The target is a ribbon-helix-helix domain-containing protein from Thermoprotei.

Target sequence: MKKRFGISISEDKYRVIDELSRKTNTARSLIVEKALEAYITAIKHKAEKHDCCGLIIVKYKKVSEEEITRKINKELVNAETHIHEGEVCVRIAYVKGSSDEIEKTITNLSSLVASVTFVPLD

Starting nanobody (VHH), numbered sequentially along the chain: QVQLQESGGGLVQPGGSLRLSCAASGSIFNIDLMGWYRQVPGKERELVATISSGGFTDFADSARGRFTISRGNAKNTVYLQMNNLKPEDTAVYYCWSKNIYFPPDETWGQGTQVTVSS

Backbone model:
């Protein structure tokens, strides 16, 4: 059963939704619902301490690989890759462990670089 | 949208202390990280300290041992206690907040001046 309500969003986001709707032949409401699912999943994932897995994504410039490595709890890392494009590097680490240890690693990385993202996969 | 309001800056003598406050308002329901950056004119902003929603903290080397960061009772306010201040700590201090989940988002305050001089 679907419910209706109105929303107010920025014009630039509306244009993107409208364009995506046309390109994919998908209702705008379905596009919004999919975005909400992703966001709601992330909120629910961080609500309680638990065993989890996911990707830590670090984008950085002018910071050495060694400095970043020192901030990562290597016991959490099951796989990792590095992508270098000019002066910008991306480090992606698949981690498994307690949500607390993952949060601590992200906090430590955030003290060194601004662009740190976690994508839950559990 | 999240809005951040800093307070507590000012003029202090070397060796003195200041406590900065940052209150978050607006869409605050899931701020994952808060913290402080500082900027000296002509230089890039540099991190000073971070604190997670779970209470984990970290500090830049220049602040470690002298500064502490904590959350208030409501968890939407963050404090930076700065002790043993030196002239090189003179800067505009910006409160900062971040959502770490995809898609990431961050917000900056307007800044508060800290000046350490005799």
């Amino acid at each position: 059963m679907k419910k209706r309500f109105g929303i107010s969003i920025s014009e630039d986001k509306y244009r993107v939704i409208d364009e995506l709707s046309r390109k994919t032949n998908t209702a705008r409401s379905l596009i919004v619902e999919k975005a909400l699912e992703a966001y709601i999943t992330a909120i629910k994932h961080k609500a309680e301490k638990h065993d989890c897995c996911g990707l830590i994504i670090v984008k950085y410039k002018k910071v050495s690989e060694e400095e970043i490595t020192r901030k990562i709890n290597k016991e959490l890392v099951n796989a990792e890759t590095h992508i270098h494009e000019g002066e910008v590097c991306v480090r992606i680490a698949y981690v498994k462990g307690s949500s607390d240890e993952i949060e601590k690693t992200i906090t430590n990385l955030s003290s060194l670089v601004a662009s740190v993202t976690f994508v839950p996969l559990d | 949208q999240v809005q951040l309001q800093e307070s507590g800056g000012g003029l202090v003598q070397p060796g003195g202390s200041l406590r900065l406050s940052c209150a978050a308002s607006g869409s605050i329901f899931n701020i994952d990280l808060m913290g402080w950056y500082r900027q000296v004119p002509g230089k890039e902003r540099e991190l000073v300290a971070t604190i997670s929603s779970g209470g984990f903290t970290d500090f830049a080397d220049s602040a470690r041992g002298r500064f502490t960061i904590s959350r208030g009772n409501a968890k939407n306010t963050v404090y930076l206690q700065m002790n043993n201040l030196k002239p090189e700590d003179t800067a505009v201090y910006y409160c900062w907040s971040k959502n770490i989940y995809f898609p990431p988002d961050e917000t900056w305050g307007q800044g508060t001046q800290v000046t350490v001089s005799s």

Every structure and binding outcome here is computed, and none is measured.

## Step 1: G54H

What happens when a glycine in the binder's CDR2 loop becomes histidine? G54H is predicted to be harmless but no real gain, so the starting design remains the baseline. Glycine hydrogen bonds to target E103 through its backbone. Histidine keeps that bond, rests against E103, and adds hydrogen bonds to it and to the backbone of target K46. The extra contacts bring no evident benefit.

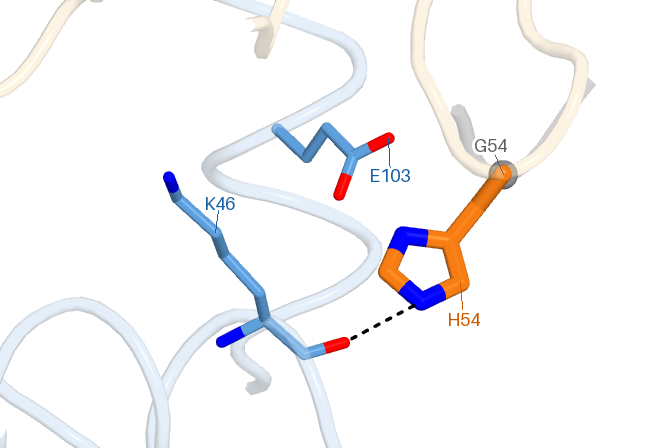
G54H beside target K46 and E103, with the old side chain in gray, the new one in orange and target residues in blue. In every panel, a dashed line is a polar contact in that particular model; a bond that most other predictions lack is treated as absent in the text.

## Step 2: K98A

Can alanine stand in for the lysine in CDR3? K98A is predicted to impair binding severely and is dropped. Binder K98 only grazes target A114 and V116, yet without it the nanobody cannot be placed reliably on the target. Such light contacts do not explain the loss, though the lysine may help shape its own loop.

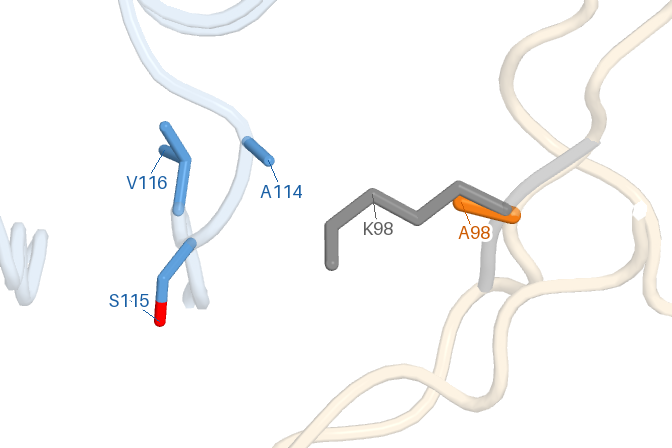
K98A laid onto the earlier design's pose, near target A114, S115 and V116.

## Step 3: F56K

How does lysine fare in place of the phenylalanine in CDR2? F56K is strongly disfavored by the calculation, and the baseline stands. The binder's ring lies along a target helix, against D100, E103, K104 and T107. Lysine could in principle pair with the acidic residues there, but no convincing complex emerges. This patch seems to value a broad, flat surface more than a complementary charge.

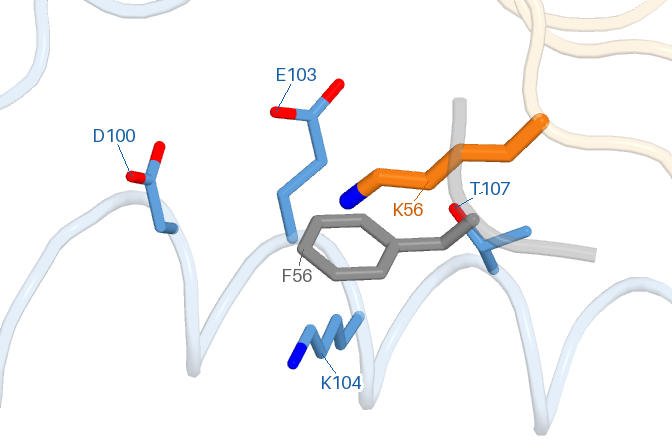
F56K with target D100, E103, K104 and T107.

## Step 4: T57A and D58W

What if the next two CDR2 residues change together? T57A with D58W comes out behind in the prediction, and neither is kept. Binder T57 scarcely reaches target T107 and N108, while binder D58 forms a salt bridge with target K71 and a hydrogen bond with S111. The variant's placement is uncertain. Trading that charge pair for a bulky ring is a plausible cause, though the two mutations cannot be separated.

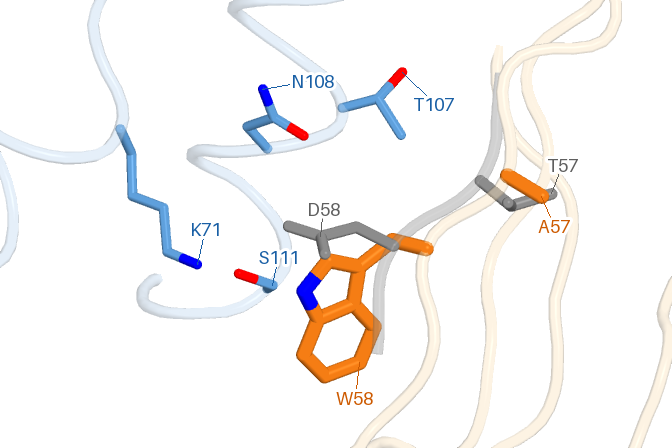
D58W and T57A with target K71, T107, N108 and S111.

## Step 5: G54K

Does a positive charge at binder position 54 make a difference? G54K is predicted to be tolerated, finishing about level with the baseline, which keeps its glycine. The backbone hydrogen bond to target E103 gives way to salt bridges with D100 and E103. Surface charge pairs often earn little because they compete with water, which may be the case here.

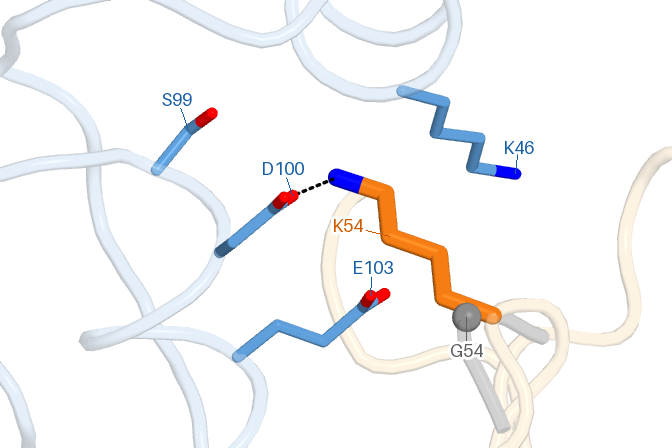
G54K with target K46, S99, D100 and E103.

## Step 6: F56Y and Y101L

What comes of changing an aromatic residue in both CDR2 and CDR3? F56Y with Y101L is predicted to be very damaging, and both are discarded. The first adds a hydroxyl to the ring on the target helix. The second removes a ring that rests on target K46, F118 and P120. With no dependable model of the resulting complex, either mutation or both could be responsible.

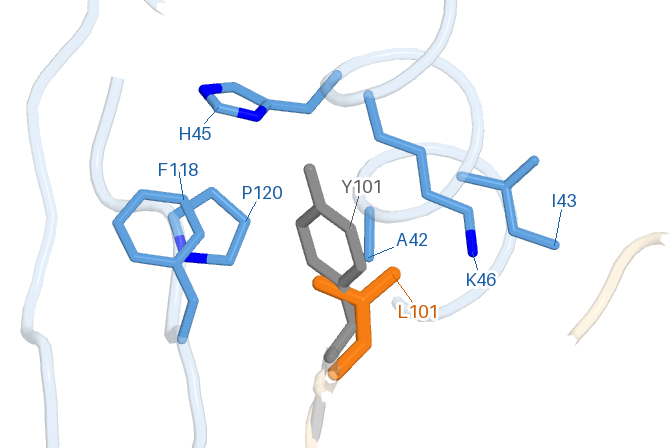
Y101L with target residues including H45, K46, F118 and P120.

## Step 7: T50L

How does leucine compare with threonine at the start of CDR2? T50L is predicted to improve binding and joins the baseline. The binder's threonine hardly meets target T107, S110 and S111, whereas leucine settles against them. These small helix residues probably leave room that a longer side chain can fill. Although polar, they also offer carbon surface for a nonpolar partner to cover.

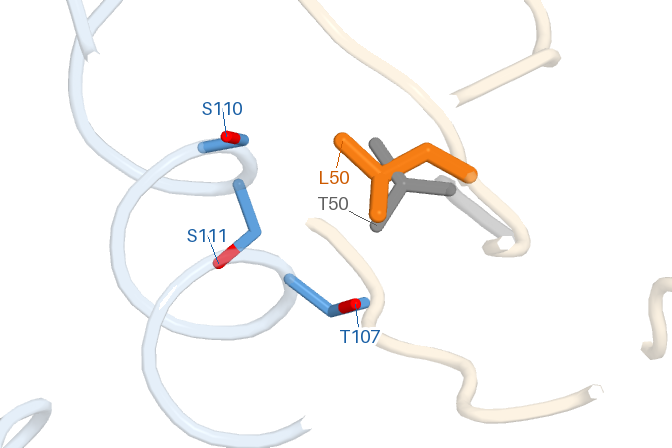
T50L with target T107, S110 and S111.

## Step 8: F102L

And what does leucine do in place of the phenylalanine in CDR3? F102L comes out ahead in the prediction and is carried forward with T50L. The ring only brushes target T117 and F118, while leucine sits against T117 and V119 on the same strand. Hydrogen bonds from binder K98 to the target A114 backbone and from binder Y101 to target H45 disappear, so the closer fit apparently outweighs them.

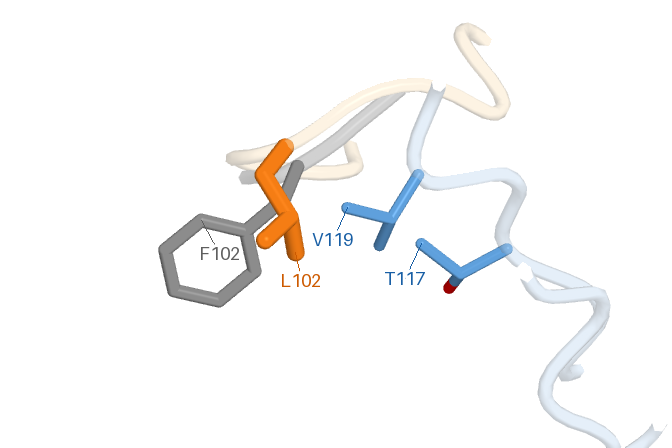
F102L with target T117 and V119.

## Step 9: F29L

Does the same swap matter in CDR1? F29L leaves predicted binding about where it is, and the baseline keeps phenylalanine. With either side chain, binder residue 29 hydrogen bonds to target K46 through its backbone, which may explain the indifference. Elsewhere, binder Y101 exchanges packing against target H45 for a hydrogen bond to it.

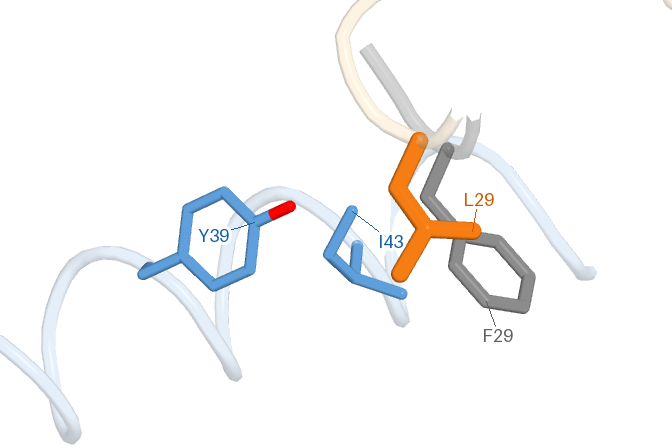
F29L with target Y39 and I43.

## Step 10: I31V and D58P

What about a smaller CDR1 residue together with a proline in CDR2? I31V with D58P falls far behind in the prediction and is set aside. Binder position 31 has no lasting contact with the target in either form. Proline at 58 touches target T107 and S111 but gives up the K71 salt bridge and the S111 hydrogen bond.

Binder F56 also shifts from target D100 and E103 toward N108. New hydrogen bonds from binder S53 and K98 do not make up the difference. A disturbed CDR2 is the likelier cause, although I31V is not tested alone.

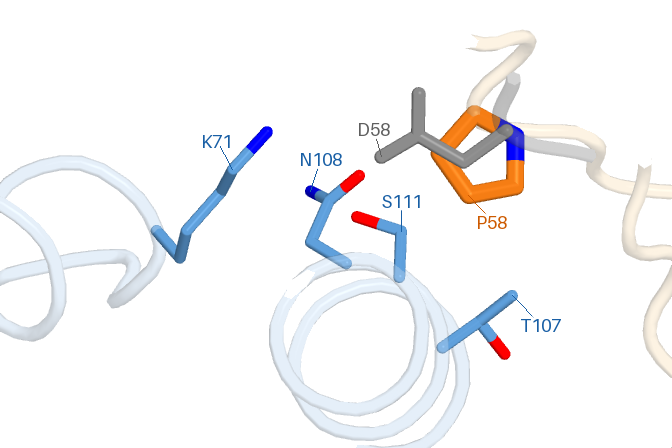
D58P with target K71, T107, N108 and S111.

## Step 11: F56H

Can a different ring serve at binder position 56? F56H is predicted to impair binding, so phenylalanine stays. Histidine still lies against target E103, K104 and T107, and it replaces packing on D100 with hydrogen bonds to that residue's side chain and backbone. The result suggests that coverage by a larger, nonpolar ring is worth more here than added polar bonds.

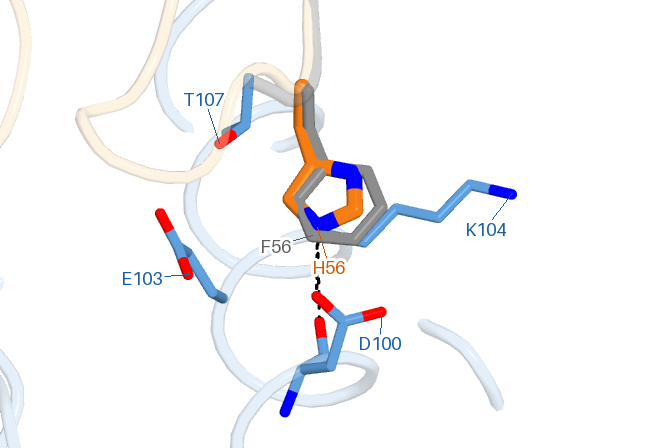
F56H with target D100, E103, K104 and T107.

## Step 12: S53R and I100Y

What follows when both CDR2 and CDR3 receive a larger side chain? S53R with I100Y is favored by the calculation, and the pair enters the baseline. Binder S53 only skims target E103, while arginine reaches over to lie against K46, despite their like charges.

At binder position 100, tyrosine preserves isoleucine's contact with target I106 and its backbone-to-backbone hydrogen bond with F118, and now packs against F118 as well. Each mutation adds contact surface, so neither can take the credit alone.

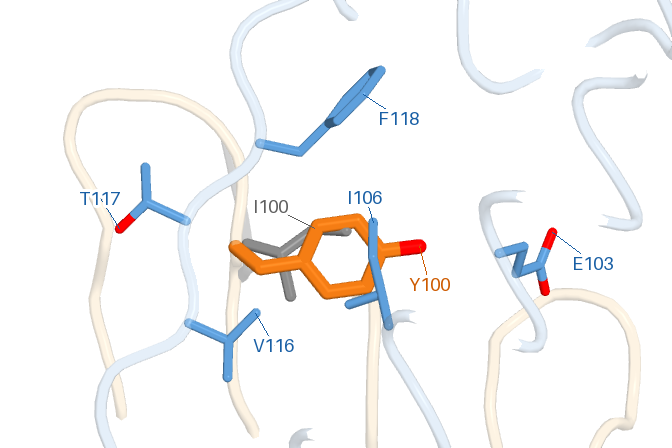
I100Y with target E103, I106, V116, T117 and F118.

## Step 13: F56Q

How does a neutral, polar chain do at binder position 56? F56Q is predicted to be harmful and is not adopted. Glutamine holds on to target K104 and T107 but loses the ring's contacts with D100 and E103. A new backbone hydrogen bond between binder L102 and target F118 does not compensate. As with lysine and histidine, the missing ingredient appears to be phenylalanine's broad nonpolar face.

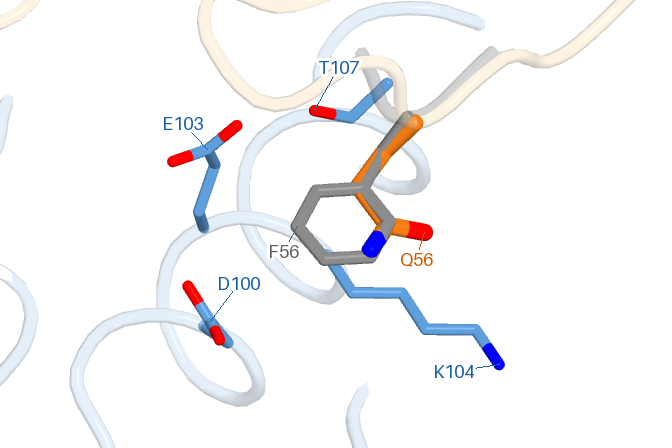
F56Q with target D100, E103, K104 and T107.

## Step 14: L102I

Does it matter where the side chain branches at binder position 102? L102I is predicted to be harmless, with no clear advantage, so leucine remains. Both isomers rest on target T117 and V119. This part of the strand seems to accept a medium-sized aliphatic residue without being particular about its shape.

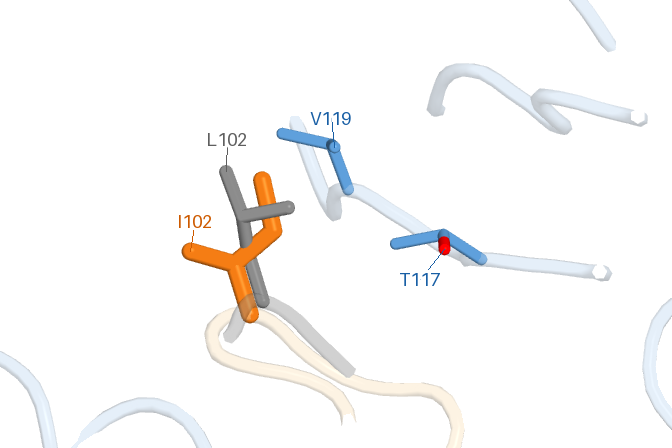
L102I with target T117 and V119.

## Step 15: S52A and D58S

What is the effect of trimming two polar residues in CDR2? S52A with D58S is disfavored by the calculation, leaving the baseline unchanged. Alanine stays against target E103 and T107 but lacks the hydroxyl that bonds to E103. Serine at 58 still hydrogen bonds to target S111 but cannot form the K71 salt bridge. Binder L50 also loses touch with target T107. Any of these losses could contribute.

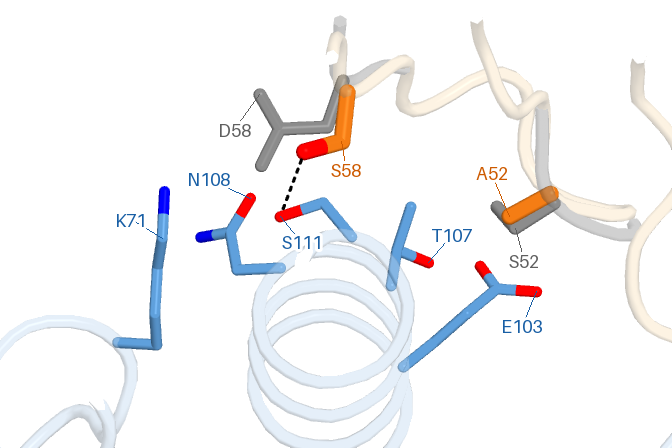
D58S and S52A with target K71, E103, T107, N108 and S111.

## Step 16: N99S

What happens when the asparagine in CDR3 shrinks to serine? N99S comes out about even in the prediction and is not carried forward. Either residue makes only glancing contact with target K46, so the side chain probably contributes little to the interface. Binder N30 gains a backbone hydrogen bond to K46 without noticeably changing the outcome.

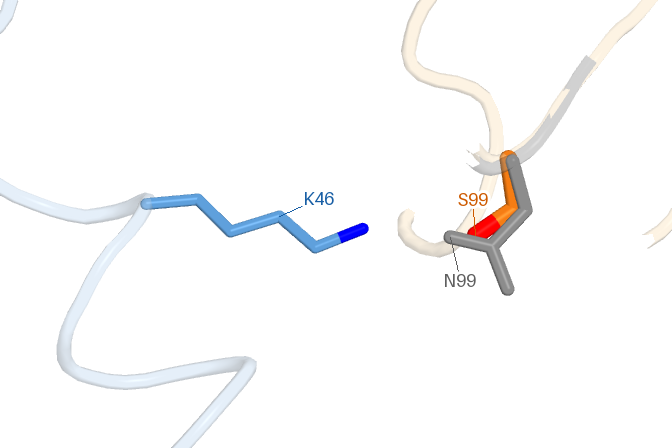
N99S with target K46.

## Step 17: L50Q and S52N

How do amide side chains fare at binder positions 50 and 52? L50Q with S52N is predicted to be highly damaging, and both are rejected. In the baseline, leucine covers target T107, S110 and S111, while serine fits against T107 and hydrogen bonds to E103. The variant finds no trustworthy binding position. Burying a polar glutamine or crowding the serine's site could each be costly.

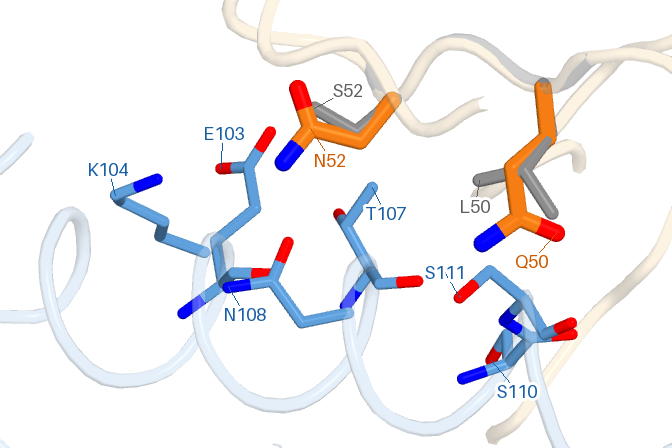
S52N and L50Q laid onto the earlier design's pose, near target residues including E103, T107, S110 and S111.

## Step 18: D58N and Y100H

What if binder D58 loses its charge while Y100 takes a smaller ring? D58N with Y100H is predicted to impair binding, and the baseline holds. Asparagine touches target S111 and hydrogen bonds to N108, but the K71 salt bridge and S111 hydrogen bond are gone. Histidine keeps the contact with target I106 and the backbone bond to F118, yet no longer packs against F118. Binder L50 slips off target T107 too. Both mutations may share the blame.

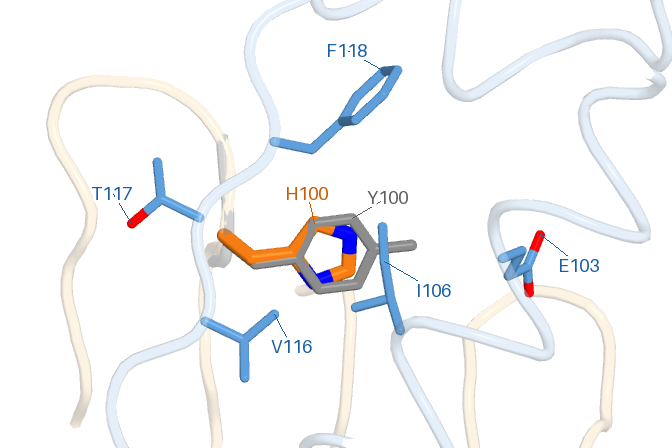
Y100H with target E103, I106, V116, T117 and F118.

## The final design

The best design is the baseline from step 12, carrying T50L, S53R, I100Y and F102L. It is predicted to bind far better than the starting nanobody, with moderate confidence in the modelled interface.

Final sequence: QVQLQESGGGLVQPGGSLRLSCAASGSIFNIDLMGWYRQVPGKERELVALISRGGFTDFADSARGRFTISRGNAKNTVYLQMNNLKPEDTAVYYCWSKNYYLPPDETWGQGTQVTVSS

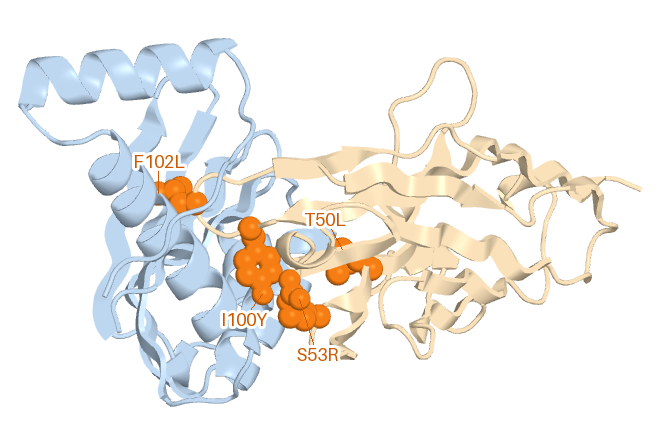
The final complex, with the target in pale blue, the binder in pale orange and side chains that differ from the start as orange spheres.

## What this target wants from a binder

Along the target helix from D100 to S111, the predictions favor nonpolar coverage from CDR2: phenylalanine at binder position 56 and leucine at 50. They also favor keeping the small hydroxyl of binder S52 beside target E103 and the negative charge of binder D58 beside target K71. Every variant that replaces either falls behind, though always with a second mutation present.

Along the target strand from V116 to P120, the predictions favor aromatic and aliphatic packing from CDR3. Leucine or isoleucine suits binder position 102, and tyrosines at 100 and 101 both meet target F118. Support for those tyrosines, as for binder R53 against target K46, comes only from paired mutations. Binder K98 is worth keeping despite its modest contact.

The calculations argue against lysine, histidine or glutamine at binder position 56, alanine at 98, and amides at 50 and 52 together. Extra hydrogen bonds or salt bridges from position 54 bring no predicted gain. The favored designs fill out loose contacts while leaving the polar anchors of CDR2 in place.